# Reading substitutions in a nanobody designed against LSm8

The target is the U6 snRNA-associated Sm-like protein LSm8: MLLSELISVITNDGRNIVGILKGFDQATNIILDESHERVYSTKEGVQQIVLGLYIIRGDNISIVGELDEDLEARLDLTELRAHPLKPVIH

The starting binder is a nanobody (VHH): EVQLVESGGGLVQPGGSLTLSCAASGFTSIPDLMAWYRQAPGKKRELVAGVTEDRSTFYMDSVKGRFTISRDNAKNSVYLQMNSLRAEDTAVYYCAAAHLSLDRRPYWGQGTLVTVSS

Predicted structure:
Amino acid sequence: MLLSELISVITNDGRNIVGILKGFDQATNIILDESHERVYSTKEGVQQIVLGLYIIRGDNISIVGELDEDLEARLDLTELRAHPLKPVIH
Amino acid sequence: EVQLVESGGGLVQPGGSLTLSCAASGFTSIPDLMAWYRQAPGKKRELVAGVTEDRSTFYMDSVKGRFTISRDNAKNSVYLQMNSLRAEDTAVYYCAAAHLSLDRRPYWGQGTLVTVSS
């Protein structure tokens, strides 16, 4: 995972946060800039909630992945439908 | 009331140095992240440097080796030491602060102008 890459984070509570990776702290918290949350539903397009500068707790991270910028440029999030993710239960 | 107050901006020649300061008040706990942004005329605001509560740091590529961010948790303050200044560093510099999962938006200062001109 490279700094300044566009990444997608799935949190343990089922949130999808997308942003530009700027760094980590010693507790492995992730620092994002230009970030937003993507909210999925079966009835409406993906809702984007602007977050901007955002820090995600390391212990709340389930999945981290790099986004394909070319594919992202062609996606129409207003037409995309998916079931919301369920929180991780321990 | 949360306030972030920047100081230290001014006019400087290329190759010169400045130190920016930002004093934070009104927080019930120290911010998890403090950062400096800048915005030049006609450009998007961009993240310059950040420092976490445990003093981990990160920088944009164009300032690495020239700028140093630091914080004083006892004074709830963040500083940006800017060395080897260039004309492209001219911008309004903003202090920002954020807490883990407590607020959807960071807090912002009013900004301080840095002009690098020969």
């Amino acid at each position: 995972m490279l700094l300044s890459e566009l990444i997608s984070v799935i949190t343990n509570d089922g949130r999808n946060i997308v942003g530009i990776l700027k760094g980590f702290d010693q507790a492995t918290n992730i620092i994002l800039d230009e970030s937003h949350e993507r909210v999925y539903s079966t009835k409406e397009g993906v809702q984007q909630i602007v977050l901007g500068l955002y820090i995600i707790r390391g212990d709340n991270i389930s999945i981290v992945g790099e986004l394909d910028e070319d594919l992202e440029a062609r996606l129409d999030l207003t037409e995309l439908r998916a079931h919301p993710l369920k929180p991780v239960i321990h | 009331e949360v306030q972030l107050v920047e100081s230290g901006g001014g006019l400087v020649q290329p190759g010169g140095s400045l130190t920016l300061s930002c004093a934070a008040s009104g927080f019930t706990s120290i911010p998890d992240l403090m950062a400096w942004y800048r915005q030049a005329p006609g450009k998007k605001r961009e993240l310059v440097a950040g420092v976490t509560e445990d003093r981990s740091t990160f920088y944009m590529d164009s300032v690495k080796g020239r700028f140093t961010i630091s914080r004083d948790n006892a004074k709830n303050s963040v500083y940006l030491q800017m060395n080897s200044l260039r004309a492209e560093d001219t911008a309004v510099y903003y202090c920002a602060a954020a807490h883990l999962s407590l607020d959807r938006r960071p807090y912002w200062g009013q900004g301080t102008l840095v002009t690098v001109s020969s």

The site lies mostly on the target's strands, where hydrophobic Ile31 and Ile55 mix with charged Lys22, Asp25 and Asp33, and it includes the loop residue Leu53. The nanobody meets it with all three variable loops (CDR1, CDR2 and CDR3) and with framework residues Tyr37 and Leu47. Numbering is sequential along each chain and follows no antibody scheme.

All structures and outcomes here come from computation, and none has been measured. Each round makes one substitution in the incumbent, the best binder design so far.

## Round 1: Arg104→Glu

Binder Arg104, in CDR3, has no stable contact with the target. What does reversing its charge do?

Result: The variant scores level with the incumbent, and Arg104 stays. Glutamate finds no partner either, which probably explains the tie.

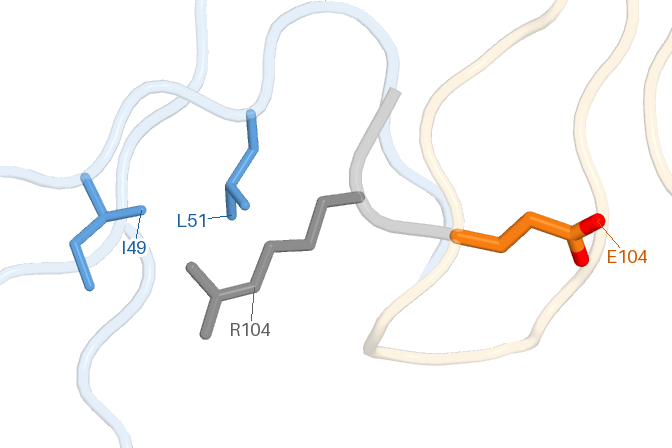
Arg104→Glu near target Ile49 and Leu51, with the old side chain gray, the new one orange and target residues blue. Here and below, any dashes link polar atoms that lie close in one sampled model; a bond that most other predictions lack is treated as absent in the text.

## Round 2: Asp54→Ser

In CDR2, Asp54 rests against target Gln26 and hydrogen-bonds to its backbone, but lies near the like charge of target Asp25. How does neutral serine compare?

Result: It scores about the same and is not kept. Serine only grazes target Asp25 and gives up Gln26, so lost contacts may cancel any relief from repulsion.

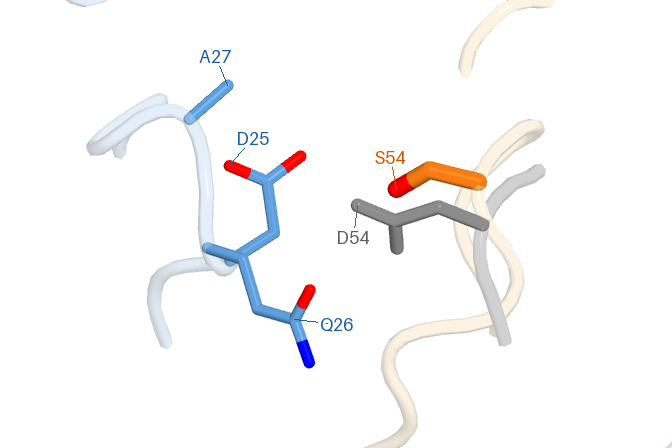
Asp54→Ser beside target Asp25, Gln26 and Ala27.

## Round 3: Ala35→Ile

Ala35 of CDR1 just brushes target Leu53. What happens with a larger hydrophobic side chain?

Result: The design scores far below the incumbent. It cannot be placed reliably on the target, so no contacts explain the drop, though branched isoleucine may be too bulky here.

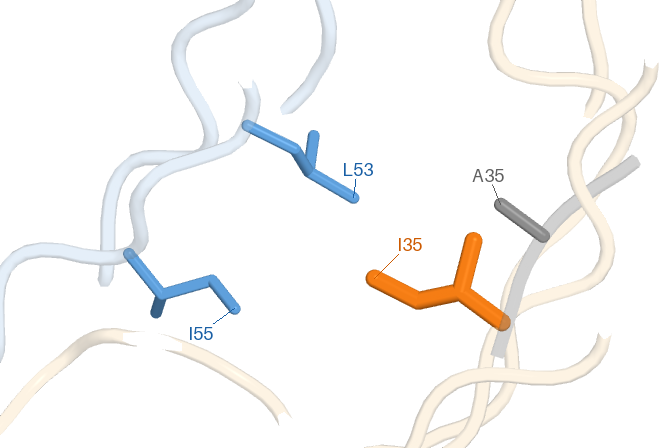
Ala35→Ile with target Leu53 and Ile55.

## Round 4: Pro106→Asn

Pro106, in CDR3, lies against target Leu53. What comes of trading its rigid ring for a polar amide?

Result: Asparagine scores above proline and joins the incumbent. It still touches target Leu53 and adds a hydrogen bond to that residue's backbone, the likely source of the gain. Binder Arg104 also now forms a salt bridge with target Glu37, while approaching the positive target Arg15.

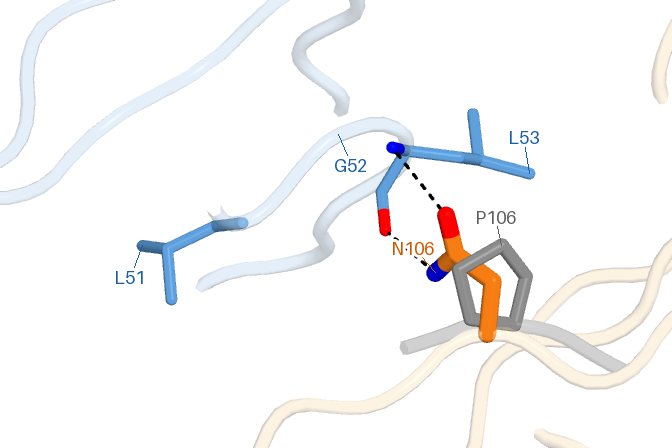
Pro106→Asn alongside target Leu51, Gly52 and Leu53.

## Round 5: Ala96→Val

Ala96, at the base of CDR3, makes no consistent target contact. Do two more methyl groups matter?

Result: The two designs score alike, so alanine remains. Valine skims target Leu53, apparently too lightly to count.

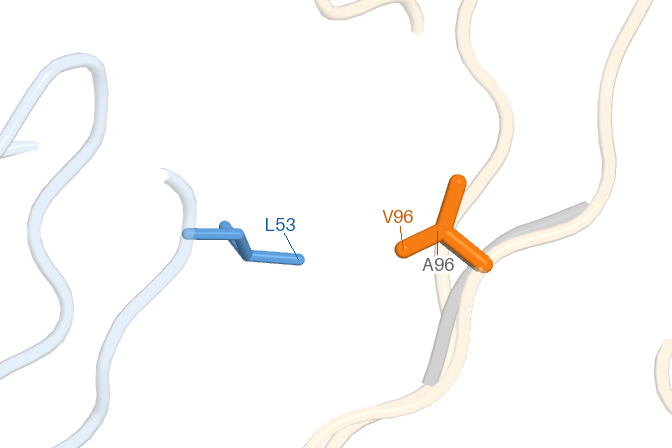
Ala96→Val near target Leu53.

## Round 6: Asn106→Glu

Binder Asn106 touches target Leu53 and hydrogen-bonds to its backbone. How does a longer, charged residue fare?

Result: Glutamate scores below asparagine and is dropped. The backbone bond persists, but packing shifts from target Leu53 to Gly52, suggesting that length or charge matters as well as the bond.

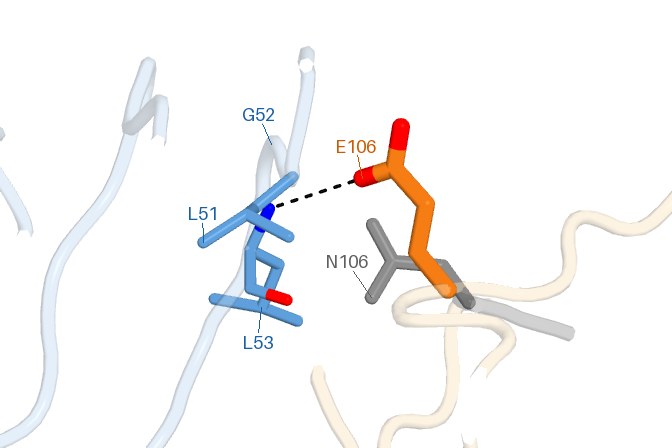
Asn106→Glu with target Leu51, Gly52 and Leu53.

## Round 7: Ser56→Tyr

Ser56 of CDR2 contacts only target Asp25. What does a large aromatic ring do in its place?

Result: This variant scores above the incumbent and replaces it. Tyrosine spreads across target Gly23, Phe24, Asp25 and Ile31 and hydrogen-bonds to the Phe24 backbone. Covering this strand, where glycine leaves room for a ring, seems to outweigh the loss of binder Leu33's contact with target Ile31.

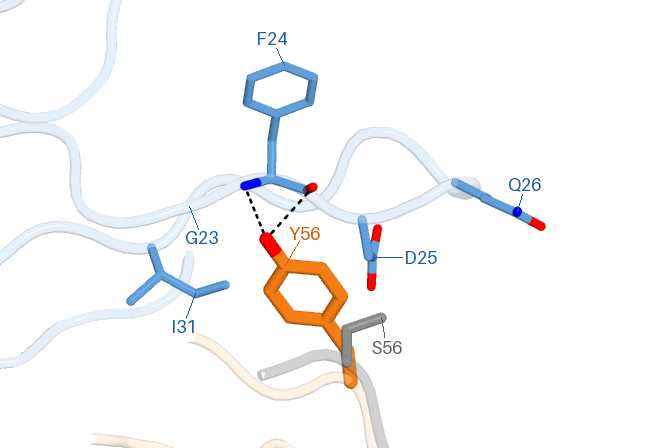
Ser56→Tyr with target Gly23, Phe24, Asp25, Gln26 and Ile31.

## Round 8: Asp32→Leu

Asp32, in CDR1, scarcely reaches target Ile55. How does a hydrophobic residue do next to that isoleucine?

Result: Leucine scores below aspartate, which stays. Binder Leu32 and Leu33 both settle against target Ile55, but binder Leu100 loses target Tyr54 and Ile55. CDR1 appears to gain its contacts at CDR3's expense.

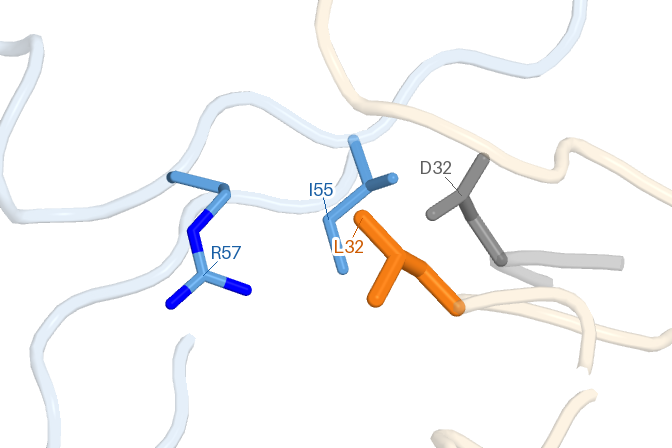
Asp32→Leu near target Ile55 and Arg57.

## Round 9: Leu33→His

Leu33 of CDR1 leans on target Leu53. What follows if it becomes a polar ring?

Result: Histidine scores far below leucine and is discarded. No dependable model of the complex emerges, so a poor match between the ring and this hydrophobic patch is only a guess.

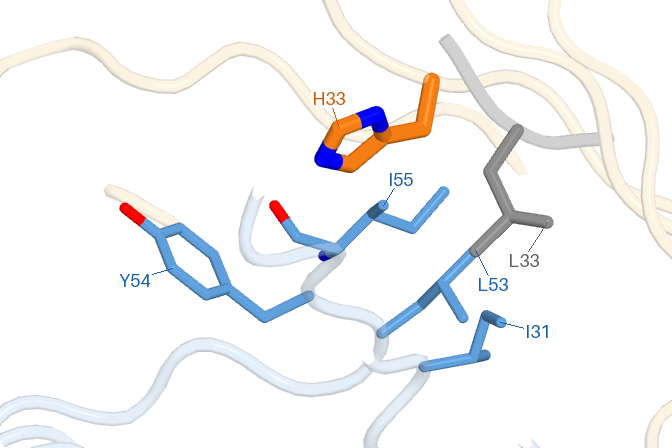
Leu33→His among target Ile31, Leu53, Tyr54 and Ile55.

## Round 10: Asn106→Pro

Binder Asn106 holds target Leu53 through packing and a backbone hydrogen bond. With binder Tyr56 now present, how does the original proline compare?

Result: The reversion scores far below the incumbent. Proline touches target Leu53 but cannot donate a hydrogen bond, and binder Leu100 trades target Tyr54 for Arg57. Asparagine may therefore help position the rest of CDR3.

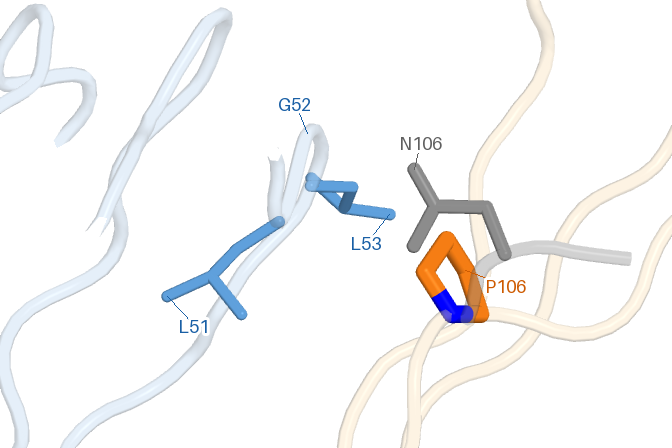
Asn106→Pro beside target Leu51, Gly52 and Leu53.

## Round 11: Arg104→Glu

Binder Arg104 now sits close to another positive residue, target Arg15. What does the charge reversal from round 1 do in this setting?

Result: Glutamate scores above arginine and is carried forward. It forms a salt bridge with target Arg15, lies against target Leu51 and Tyr54, and hydrogen-bonds to Tyr54, apparently outweighing the nearby negative charge of target Glu37. The substitutions adopted since round 1 have probably brought these partners within reach.

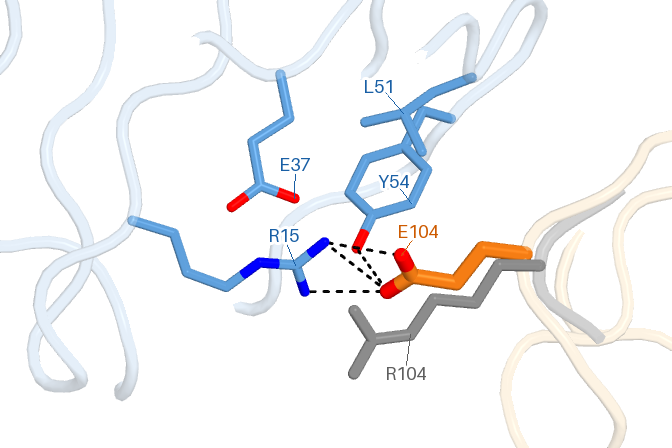
Arg104→Glu with target Arg15, Glu37, Leu51 and Tyr54.

## Round 12: Phe58→Tyr

Phe58, in CDR2, rests on target Lys22 and Ile31. What difference does one hydroxyl make?

Result: With tyrosine the design scores below the incumbent. The ring keeps target Lys22 but loses Ile31, perhaps shifting to accommodate its polar tip.

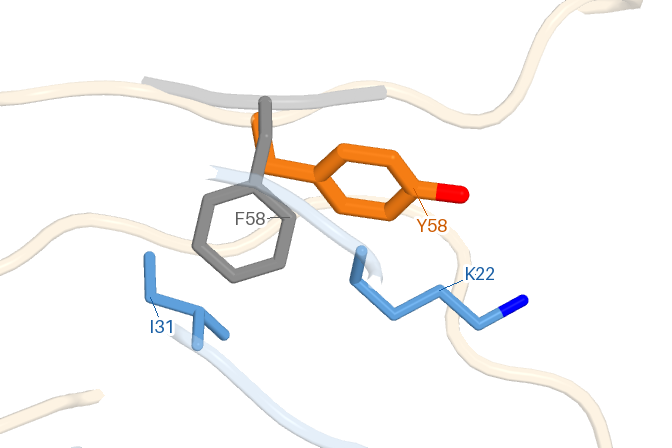
Phe58→Tyr beside target Lys22 and Ile31.

## Round 13: Ala98→Ile

Ala98 of CDR3 makes only glancing contact with target Leu53. How is extra bulk received here?

Result: Isoleucine scores on a par with alanine and is not adopted. It reaches target Tyr54, binder Leu33 regains target Ile31, and binder Asn106 bonds to the backbone of target Leu51. The contacts do not explain why these additions bring no gain.

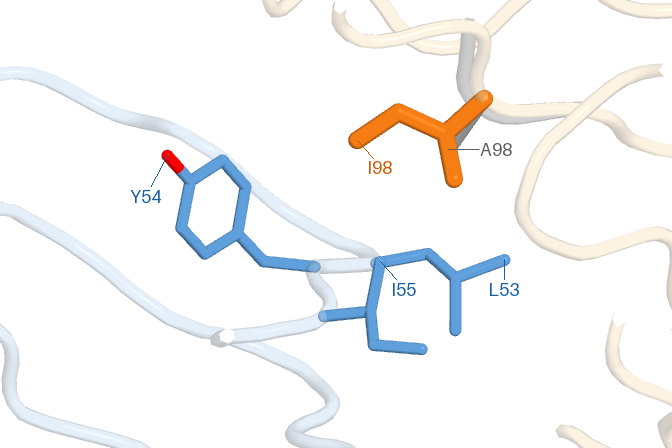
Ala98→Ile near target Leu53, Tyr54 and Ile55.

## Round 14: Leu33→Gly

Binder Leu33 still presses against target Leu53. What if its side chain is removed altogether?

Result: Glycine scores below the incumbent's leucine. It hardly meets the target, brushing only Ile55, and binder Glu104 loses target Leu51. Missing hydrophobic packing is the likely cost.

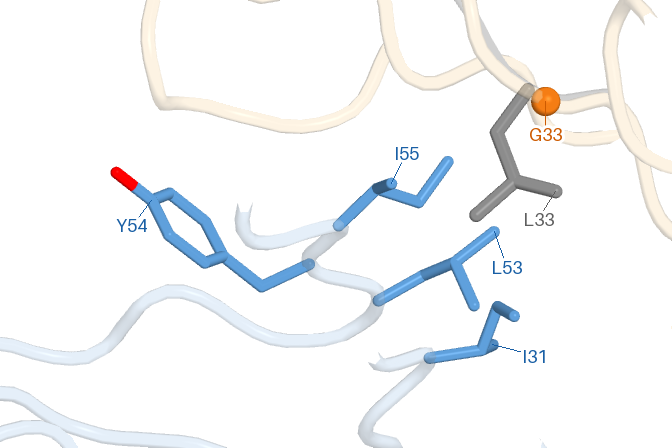
Leu33→Gly with target Ile31, Leu53, Tyr54 and Ile55.

## Round 15: Glu104→Leu

Binder Glu104 engages target Arg15, Leu51 and Tyr54, yet lies near the like charge of target Glu37. How does an uncharged, oily residue compare?

Result: The variant scores below the incumbent. Leucine retains only target Leu51, which suggests that glutamate's salt bridge and hydrogen bond are worth more than any repulsion costs.

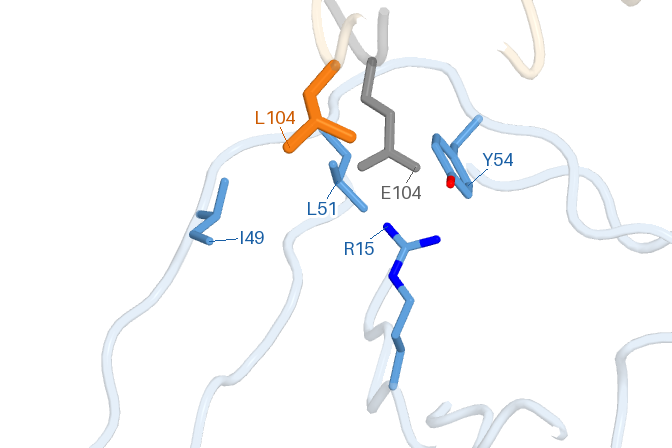
Glu104→Leu among target Arg15, Ile49, Leu51 and Tyr54.

## Round 16: Thr52→Leu

Thr52 of CDR2 sits against target Ile31. What does a larger, more hydrophobic neighbour do there?

Result: Leucine scores far below threonine and is rejected. It adds target Ile55, but contacts rearrange elsewhere: binder Leu100 loses target Tyr54, and binder Glu104 loses its salt bridge to target Arg15. The added bulk may shift how the whole nanobody sits.

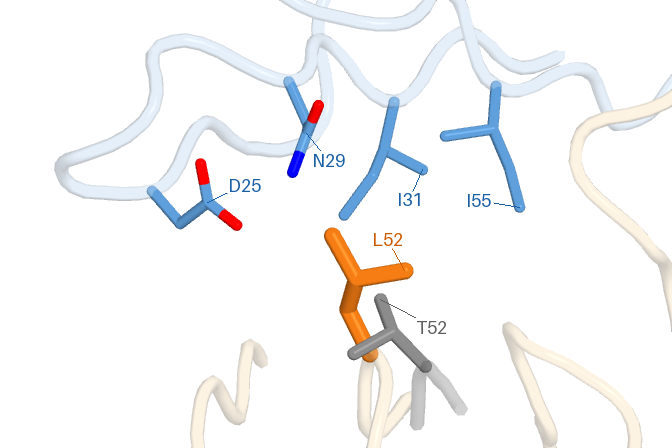
Thr52→Leu with target Asp25, Asn29, Ile31 and Ile55.

## Round 17: Leu33→Ile

Binder Leu33 has target Leu53 as its partner. Does the branching of the side chain matter?

Result: The isomers score about equally, and leucine stays. Isoleucine contacts target Leu53 and Ile55. Taken with histidine and glycine, this points to a preference for a medium-sized aliphatic residue.

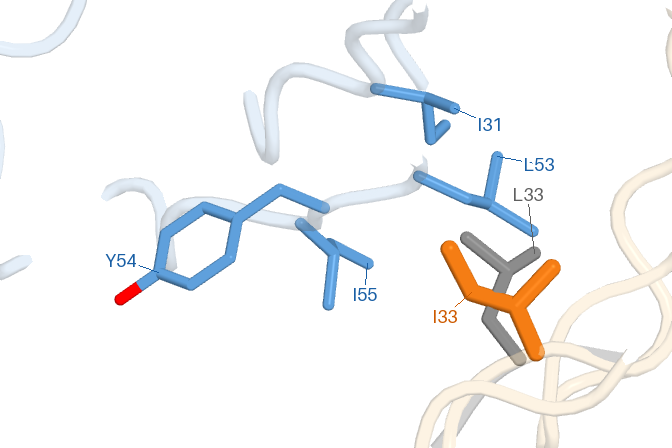
Leu33→Ile near target Ile31, Leu53, Tyr54 and Ile55.

## Round 18: Asp32→Asn

Binder Asp32 only grazes target Ile55. What happens when it keeps its shape but sheds its charge?

Result: The amide scores far below the acid, so Asp32 remains. Local contact is unchanged, yet binder Tyr56 loses its bond to target Phe24, and binder Leu100 moves from target Tyr54 to Arg57. Since both neutral replacements fall short, the charge may support the interface indirectly.

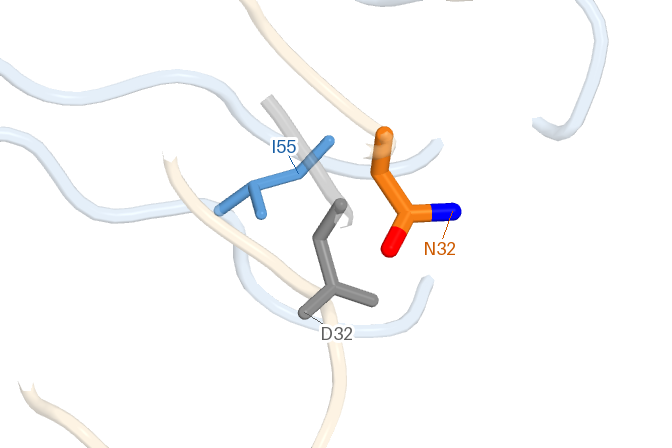
Asp32→Asn beside target Ile55.

## Round 19: Asn106→Met

Binder Asn106 both contacts target Leu53 and bonds to its backbone. How does flexible, hydrophobic methionine fare?

Result: It scores far below the incumbent. Methionine touches target Leu53 without the hydrogen bond, and binder Glu104 loses target Leu51. As with proline, packing alone seems insufficient.

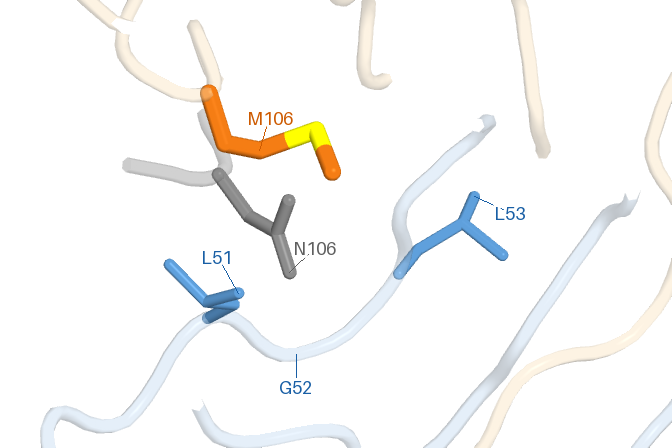
Asn106→Met alongside target Leu51, Gly52 and Leu53.

## The final design: Ser56→Tyr, Arg104→Glu and Pro106→Asn

The best design carries these three substitutions and scores far above the start, with a confidently predicted interface.

Its sequence is: EVQLVESGGGLVQPGGSLTLSCAASGFTSIPDLMAWYRQAPGKKRELVAGVTEDRYTFYMDSVKGRFTISRDNAKNSVYLQMNSLRAEDTAVYYCAAAHLSLDERNYWGQGTLVTVSS

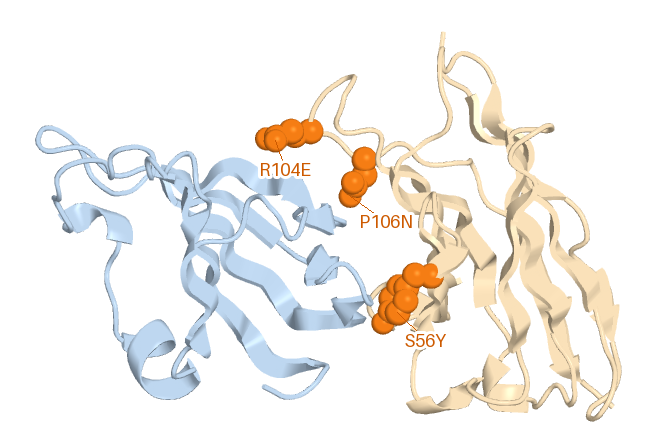
The final complex, with the target pale blue, the binder pale orange and side chains that differ from the start as orange spheres.

## What LSm8 wants from a binder

The predictions favor a binder that surrounds target Leu53. Binder position 33 does best with leucine or isoleucine, and position 106 with asparagine, which combines packing with a backbone hydrogen bond. Framework Tyr37 also touches target Leu53 and bonds to target Asp33. Binder Leu47 lies on target Lys22 and Asp33, and binder Lys44 pairs with target Glu34, though no round tests these framework residues.

In CDR2, the models favor tyrosine at 56 along the target strand from Gly23 to Asp25, with compact Thr52 and Phe58 against target Ile31. In CDR3, they favor glutamate at 104 once it can reach target Arg15 and Tyr54, with binder Leu100 resting on target Tyr54 and Ile55.

They disfavor bulk at binder positions 35 and 52, loss of the charge at 32, histidine or glycine at 33, a hydroxyl at 58, glutamate at 106, and nonpolar replacements at 104 or 106. An added hydrophobic contact is not enough to improve predicted binding: each substitution retained here brings a hydrogen bond together with packing.